How do you grip a patch of protein that is greasy and charged at once? Our target, an HTH cro/C1-type domain-containing protein from Bdellovibrio, offers a largely helical site where tyrosine, leucine and isoleucine sit among lysines and other polar groups. A binder has to cover the nonpolar surface while finding partners for the polar atoms it takes away from water.

Here is the target: MRITGASQLAEEVRKIRKEQGITSEKLGQYADLSRYAVLNFENQKSDIKLSTLLKILKLCNIEIYIKVKSK

And here is our starting antibody Fv: VH: QVQLQQSAAELARPGASVKMSCKASGYTSKFDFIHWIKQRPGQGLEWIGYILLQNGFTEYNQKFRDKTTLTADKSSSTAYMQLSSLTSEDSAVYYCARESGTGFEFAYWGQGTLVTVSA VL: QAVVTQESALTTSPGETVTLTCRSSTGAVTEGHYPNWVQEKPDHLFTGLIGGTSNRNPGVPARFSGSLIGDKAALTITGAQTEDEAIYFCALSLSGTRVFGGGTKLTVL

Backbone model:
Amino acid sequence: MRITGASQLAEEVRKIRKEQGITSEKLGQYADLSRYAVLNFENQKSDIKLSTLLKILKLCNIEIYIKVKSK
Amino acid sequence: QVQLQQSAAELARPGASVKMSCKASGYTSKFDFIHWIKQRPGQGLEWIGYILLQNGFTEYNQKFRDKTTLTADKSSSTAYMQLSSLTSEDSAVYYCARESGTGFEFAYWGQGTLVTVSA
Amino acid sequence: QAVVTQESALTTSPGETVTLTCRSSTGAVTEGHYPNWVQEKPDHLFTGLIGGTSNRNPGVPARFSGSLIGDKAALTITGAQTEDEAIYFCALSLSGTRVFGGGTKLTVL
């Protein structure tokens, strides 16, 4: 999937988290965030550190790739 | 009924490595963390780290980062811990512990694996 | 390095209420530190009693309760019994690291 912005990525993370049965509280526990911070990120009401985002992605078994556009 | 079965006691020489296992049975979820804990004789508990069984994600106590390697086999619900470059300081009982719900990380404990390092 | 501090020993009697505490060197203990209470009985028999401050493990007697009191996590045993004689550890999550206290030896006489 092509990532087009922060809101789209956050929505996809929430979808994948829920499909895996991971509650916002449990994700927060292991990502060092409150459940509110998780929900605020997923609804794009606040930013999180890049390092925290990468940890959330790994906990949810999500990989991201960088591709340089041709020409 | 959740059960954690740990591998048998290890006797090793200084400088060697040992690898122990912790098999989870009973209830298993898609998102299972196994924690590892060290107890030296007459001393308290030290948290080593955890592993997420489903994808192998790990976190370590910095004290143990160069001493320990955590791995997992999702298909057998088994977590492994390897101790390297053994010294007498590594002689201890090592426990695995499994969570039960959010915030309850040390709900269920294995019986422990005794590691004895002697010259 | 963060230190978690517990009473080294407490003595109580059958039927009495006793409270064990768990303090962090980093400041006040909150629910975000996910206090866990673990019981060690003879021959290294470990049982998780309380997690997430106050959540009781299934099968743990209701006389065990967890709370926050002031700046500390607390384990309260209401109506202590002789089989409650054990070592009790607390664990806190402090910036991603889990730290155990030194344990409290509870004697029930």

All the structures and outcomes that follow are a prediction model's expectations, not measurements, and real binding may differ. Antibody residues are labelled HC for the heavy chain or LC for the light chain, unlabelled residues belong to the target, and numbering runs sequentially along each chain.

At the start, Tyr30 lies against HC Phe33 and HC Tyr50 and hydrogen-bonds to HC His35, HC Glu99 and HC Glu105. Leu59 is covered by HC Phe31, HC Phe33 and HC Phe57. Salt bridges join HC Glu99 to Lys26 and HC Glu59 to Lys55, while LC Tyr34 rests on Gln29. We compare each mutant with the best design so far, on which it is built.

We begin with HC Y50F/LC R98K, and the predicted effect is negative. The HC ring still meets Tyr30 without its hydroxyl, but the LC lysine gives up the arginine's faint contact with Gln29 and Tyr30. Elsewhere, HC Phe57 and HC Glu59 let go of Lys55, and HC Asn55 loses its hydrogen bond to the Lys58 backbone. Either mutation could be responsible.

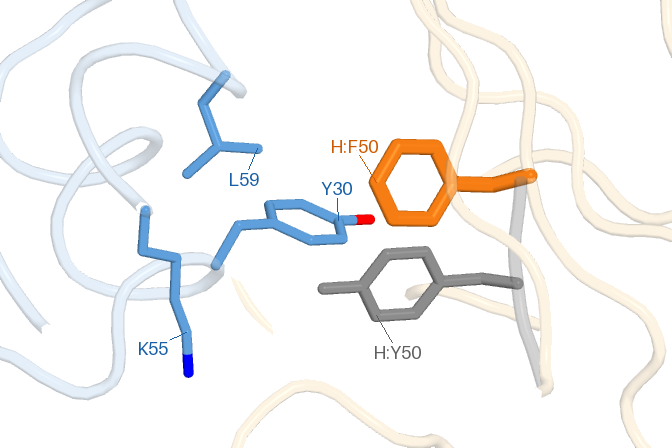
HC Y50F, with the old side chain in gray, the new one in orange, and target residues Tyr30, Lys55 and Leu59 in blue. The close-ups each come from a single predicted structure, whose polar contacts are dashed; the text goes by what most predictions agree on, which may be fewer bonds.

LC Y34N/R98W is predicted to be strongly deleterious. It removes the CDR-L1 ring that rests on Gln29 and puts a bulky indole in CDR-L3, near Gln29 and Tyr30. The model cannot place this mutant reliably, so we have no new contacts to interpret.

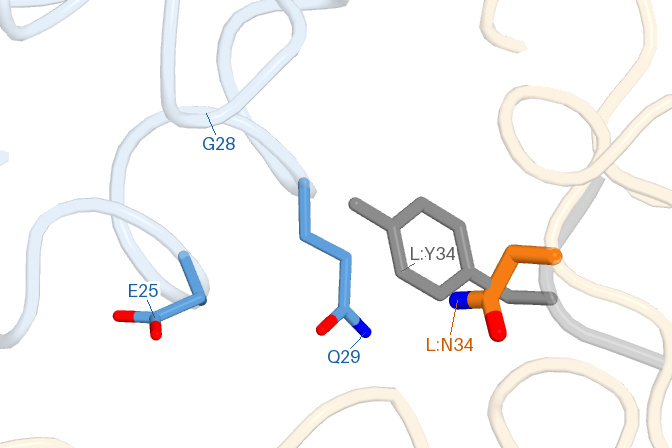
LC Y34N beside target residues Glu25, Gly28 and Gln29.

For HC F33E, in CDR-H1, the predicted effect is strongly negative. The phenylalanine covers Tyr30 and Leu59, and with glutamate no dependable binding arrangement emerges. Plausibly, we lose nonpolar packing and also pay to bury a charge.

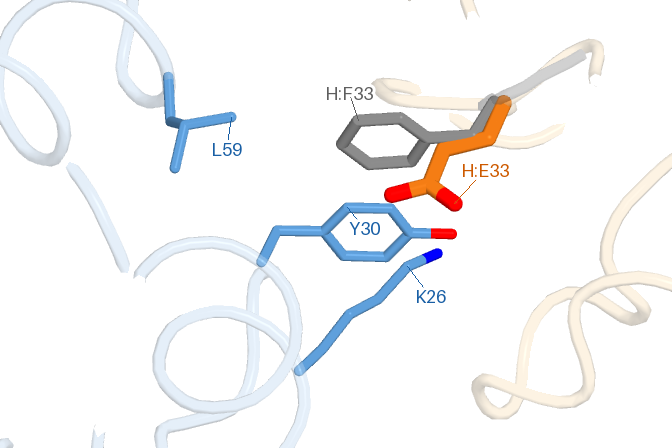
HC F33E laid onto the earlier design's pose, with target residues Lys26, Tyr30 and Leu59.

Moving to CDR-H2, HC F57N is predicted to be deleterious. Asparagine still touches Lys58 and Leu59 but misses Lys55. HC Glu59 switches its salt bridge from Lys55 to Lys58, and the HC Thr58 backbone gains a hydrogen bond to Lys58 as HC Asn55 loses its own. The ring probably makes a better bed for the lysines' hydrocarbon stems.

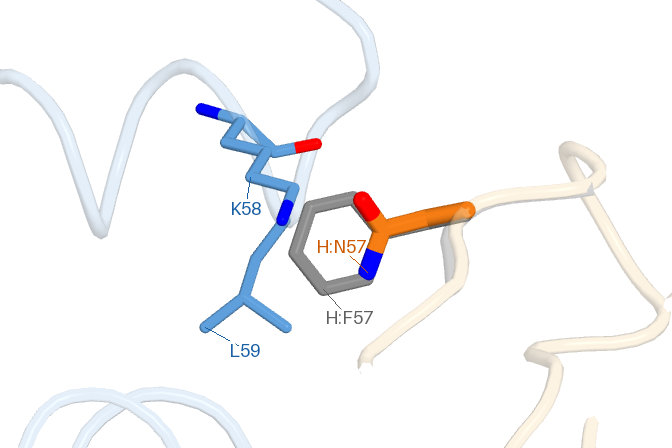
HC F57N with target residues Lys58 and Leu59, the old binder laid onto the new pose.

What about LC R98F? It is predicted to be neutral. Phenylalanine settles against Tyr30, which arginine only grazes, but HC Glu99 loses its hydrogen bond to Tyr30 and HC Glu105 its packing against Gln29 and Tyr30. Gains and losses may cancel, and we keep the starting design.

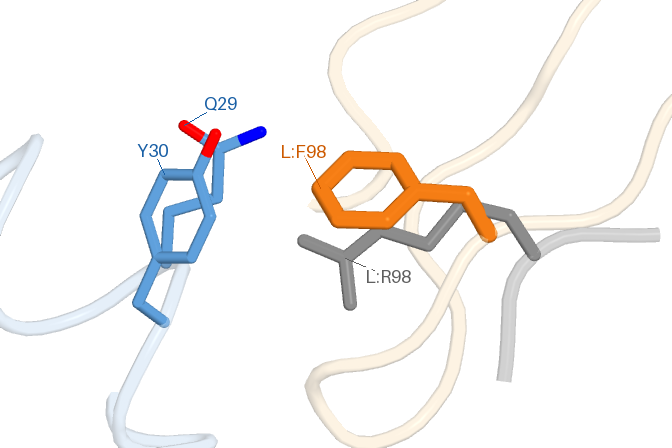
LC R98F near target residues Gln29 and Tyr30.

With HC Y50W/F104I, the predicted effect is positive. In CDR-H2, tryptophan reaches both Tyr30 and Leu59, where tyrosine reaches only Tyr30. New hydrogen bonds also link HC Asn55 to Asn61 and LC Tyr34 to the Gln29 backbone. HC position 104, in CDR-H3, makes no lasting target contact before or after. The larger ring is therefore the tempting explanation, although isoleucine could act by shaping its loop. We carry both mutations forward.

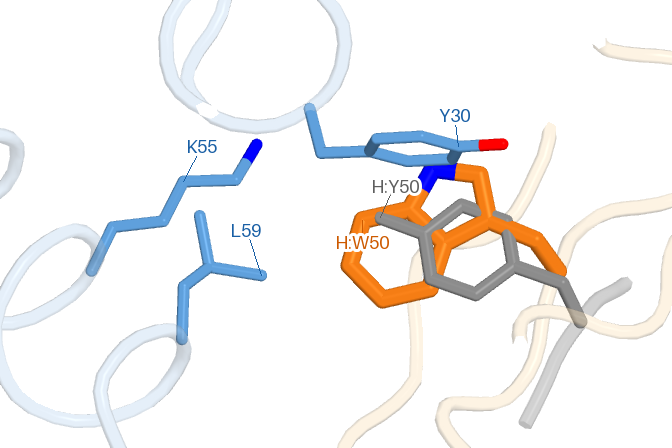
HC Y50W with target residues Tyr30, Lys55 and Leu59.

HC E99D shortens an acid in CDR-H3 by one methylene and is predicted to be beneficial. In the best design so far, the glutamate lies against Lys26 and pairs with its charge. Aspartate preserves this and adds packing and a hydrogen bond with Tyr30, although Lys26 loses its contact with HC Phe33 and its hydrogen bond to the HC Phe31 backbone. The shorter acid seems better placed to serve both partners, and we keep it.

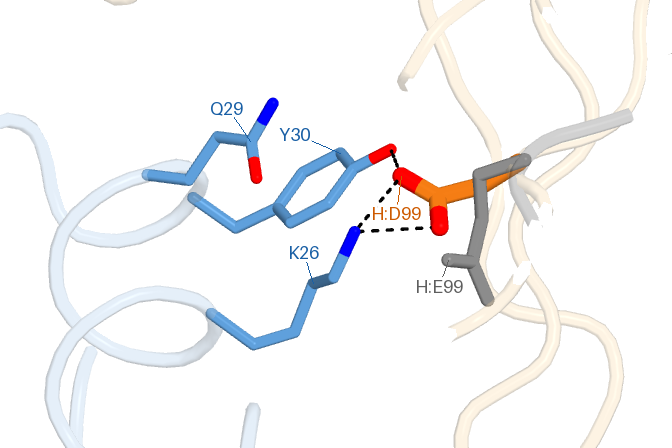
HC E99D with target residues Lys26, Gln29 and Tyr30.

The predicted effect of HC F33S is negative. Serine touches Tyr30 and even hydrogen-bonds to it, and HC Phe31 now meets that ring too, but HC position 33 no longer reaches Leu59. Apparently, a new hydrogen bond does not repay the lost nonpolar cover.

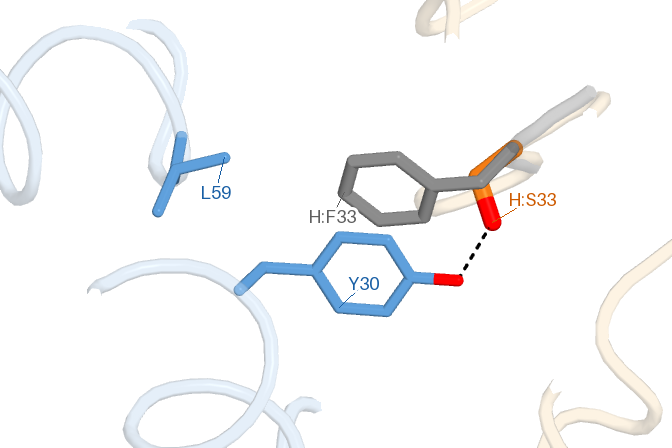
HC F33S facing target residues Tyr30 and Leu59.

Back in CDR-H3, HC G103S is predicted to be beneficial. The glycine by now only brushes Lys26 and Gln29, whereas serine hydrogen-bonds to Lys26. Notice that it uses its backbone to do so. Serine is less flexible than glycine and may hold the loop in a suitable shape. This mutant becomes the best design so far.

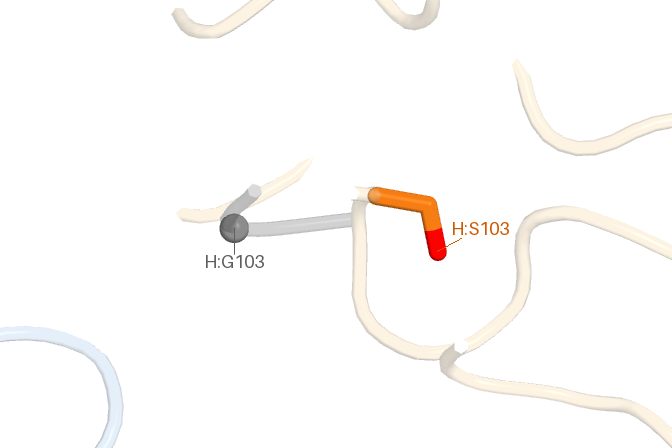
HC G103S, the old binder laid onto the new pose, with no target residue close enough to draw.

Now take HC F31L/LC Y34A, whose predicted effect is negative. Leucine retains Ile22 but drops the phenylalanine's contacts with Lys26 and Leu59. Alanine touches only Gln29, where the tyrosine spans Glu25, Gly28 and Gln29 and hydrogen-bonds to the backbones of Gln29, Leu33 and Arg35. HC Leu52 also leaves Leu59, and HC Gln54 leaves Asn61. Both rings may matter, but this mutant cannot separate them.

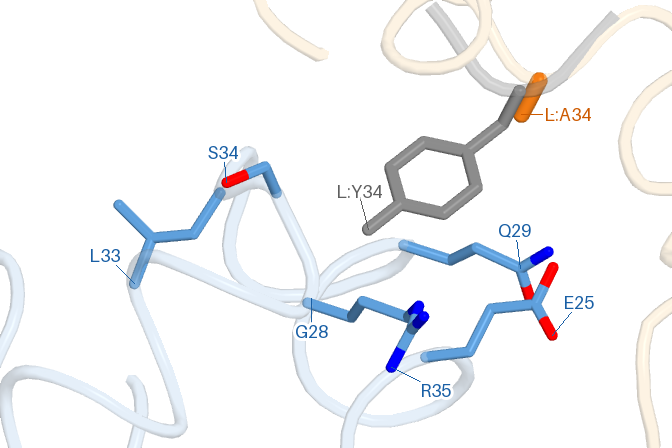
LC Y34A with target residues Glu25, Gly28, Gln29, Leu33, Ser34 and Arg35.

HC E105L/LC S95T is predicted to be deleterious. In CDR-H3, leucine preserves the packing against Gln29 and Tyr30 but cannot hydrogen-bond to Gln29. In CDR-L3, threonine loses serine's marginal contact with Asp32. That aspartate trades a hydrogen bond from the LC Gly96 backbone for a salt bridge with LC Arg98, and ends up near the like charge of HC Glu59. The HC Ser103 backbone also turns from Lys26 to Gln29. Lost hydrogen bonds and repulsion could both contribute, and we cannot blame either mutation alone.

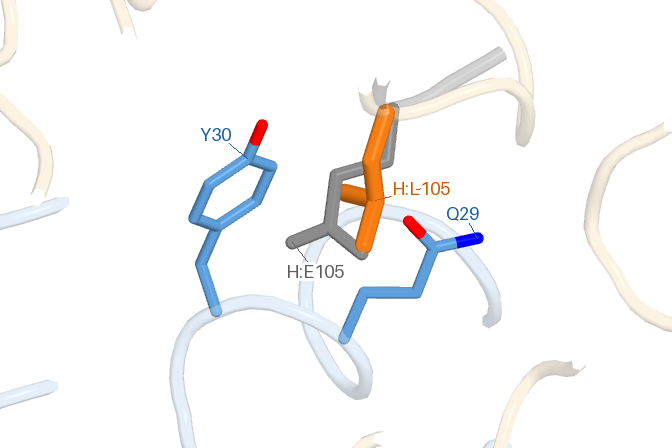
HC E105L beside target residues Gln29 and Tyr30.

For HC Q54L, in CDR-H2, the predicted effect is neutral. Either side chain rests against Asn61, which suggests the amide adds little here. Glutamine stays.

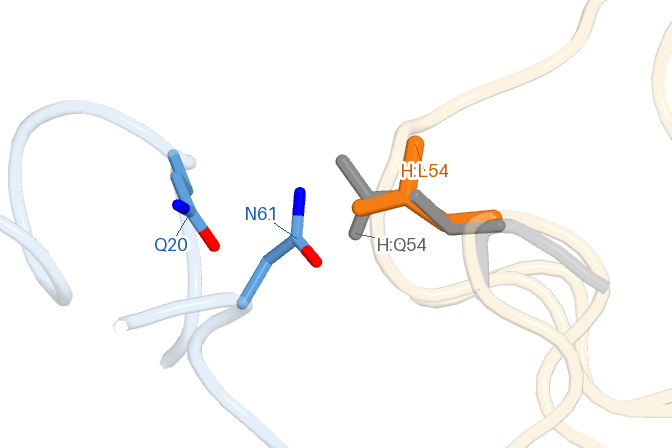
HC Q54L with target residues Gln20 and Asn61.

HC F33P has a negative predicted effect. Proline keeps Tyr30 but, like serine, falls short of Leu59. HC Glu105 gains a hydrogen bond to Tyr30, and the backbone bond to Lys26 passes from HC Ser103 to HC Thr102. Being nonpolar seems insufficient without the reach of phenylalanine.

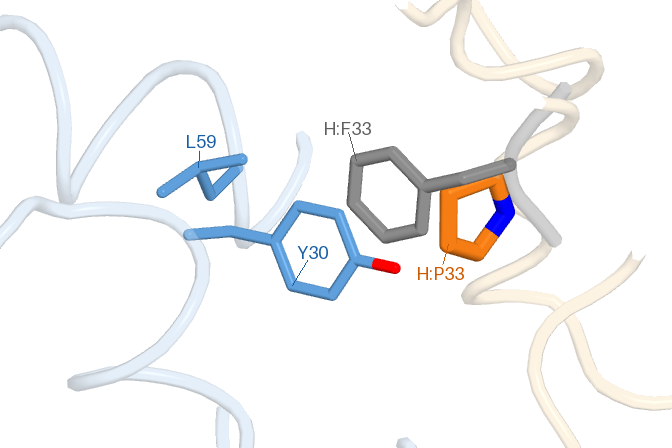
HC F33P near target residues Tyr30 and Leu59.

Over in CDR-L1, LC E31D is predicted to be neutral. The glutamate only skims Tyr36, and the shorter aspartate keeps the charge but makes no consistent contact with the target. So slight a touch probably contributes little, and we stay with glutamate.

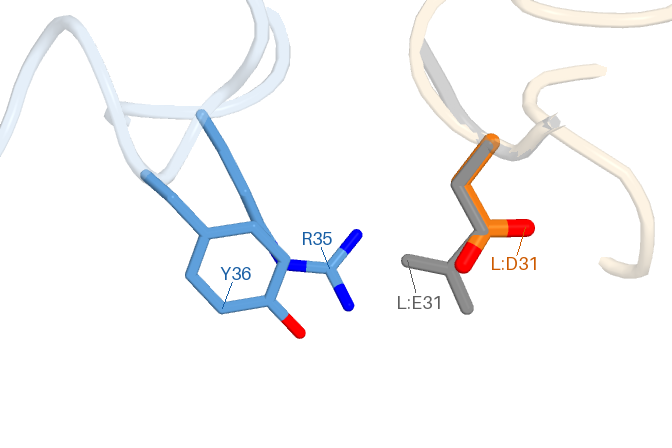
LC E31D near target residues Arg35 and Tyr36.

HC F33V/W50V is predicted to be strongly deleterious. Both positions lose Leu59, and while HC Val33 still sits against Tyr30, HC Val50 scarcely reaches it. Gln29 loses its hydrogen bonds with HC Glu105 and LC Tyr34. HC Ser103 bonds to Glu25 and Gln29, leaving Lys26 to HC Thr102. The likely problem is that valines are too small to cover this patch.

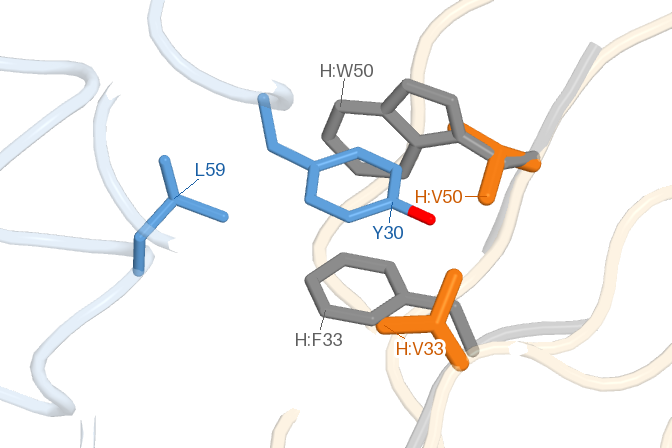
HC F33V/W50V with target residues Tyr30 and Leu59.

That leaves HC Y50W/E99D/G103S/F104I as the overall best, with a strongly positive predicted effect relative to the start.

Here is its sequence: VH: QVQLQQSAAELARPGASVKMSCKASGYTSKFDFIHWIKQRPGQGLEWIGWILLQNGFTEYNQKFRDKTTLTADKSSSTAYMQLSSLTSEDSAVYYCARDSGTSIEFAYWGQGTLVTVSA VL: QAVVTQESALTTSPGETVTLTCRSSTGAVTEGHYPNWVQEKPDHLFTGLIGGTSNRNPGVPARFSGSLIGDKAALTITGAQTEDEAIYFCALSLSGTRVFGGGTKLTVL

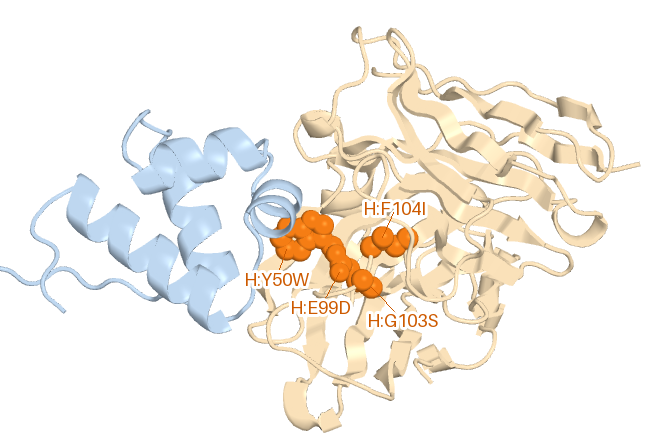
The whole final complex, with the target in pale blue, the binder in pale orange, and side chains that differ from the start as orange spheres.

So what does this target want? The predictions favor large aromatic side chains spanning Tyr30 and Leu59, most clearly HC Phe33 and probably HC Trp50, with HC Phe57 extending the cover to Lys55 and Lys58. Around them they favor well-placed polar groups: a short acid at HC position 99 for Lys26 and Tyr30, and serine over glycine at HC position 103.

HC Phe31, LC Tyr34 and HC Glu105 look worth keeping, though each is changed only alongside another mutation. HC His35 and HC Glu59 supply modelled partners for Tyr30 and Lys55 but go untested. There is some freedom at HC position 54, which accepts leucine, LC position 98, which accepts phenylalanine, and LC position 31, which accepts aspartate. Above all, the predictions argue against replacing the central rings with small, polar or charged side chains, even when the swap offers a new hydrogen bond.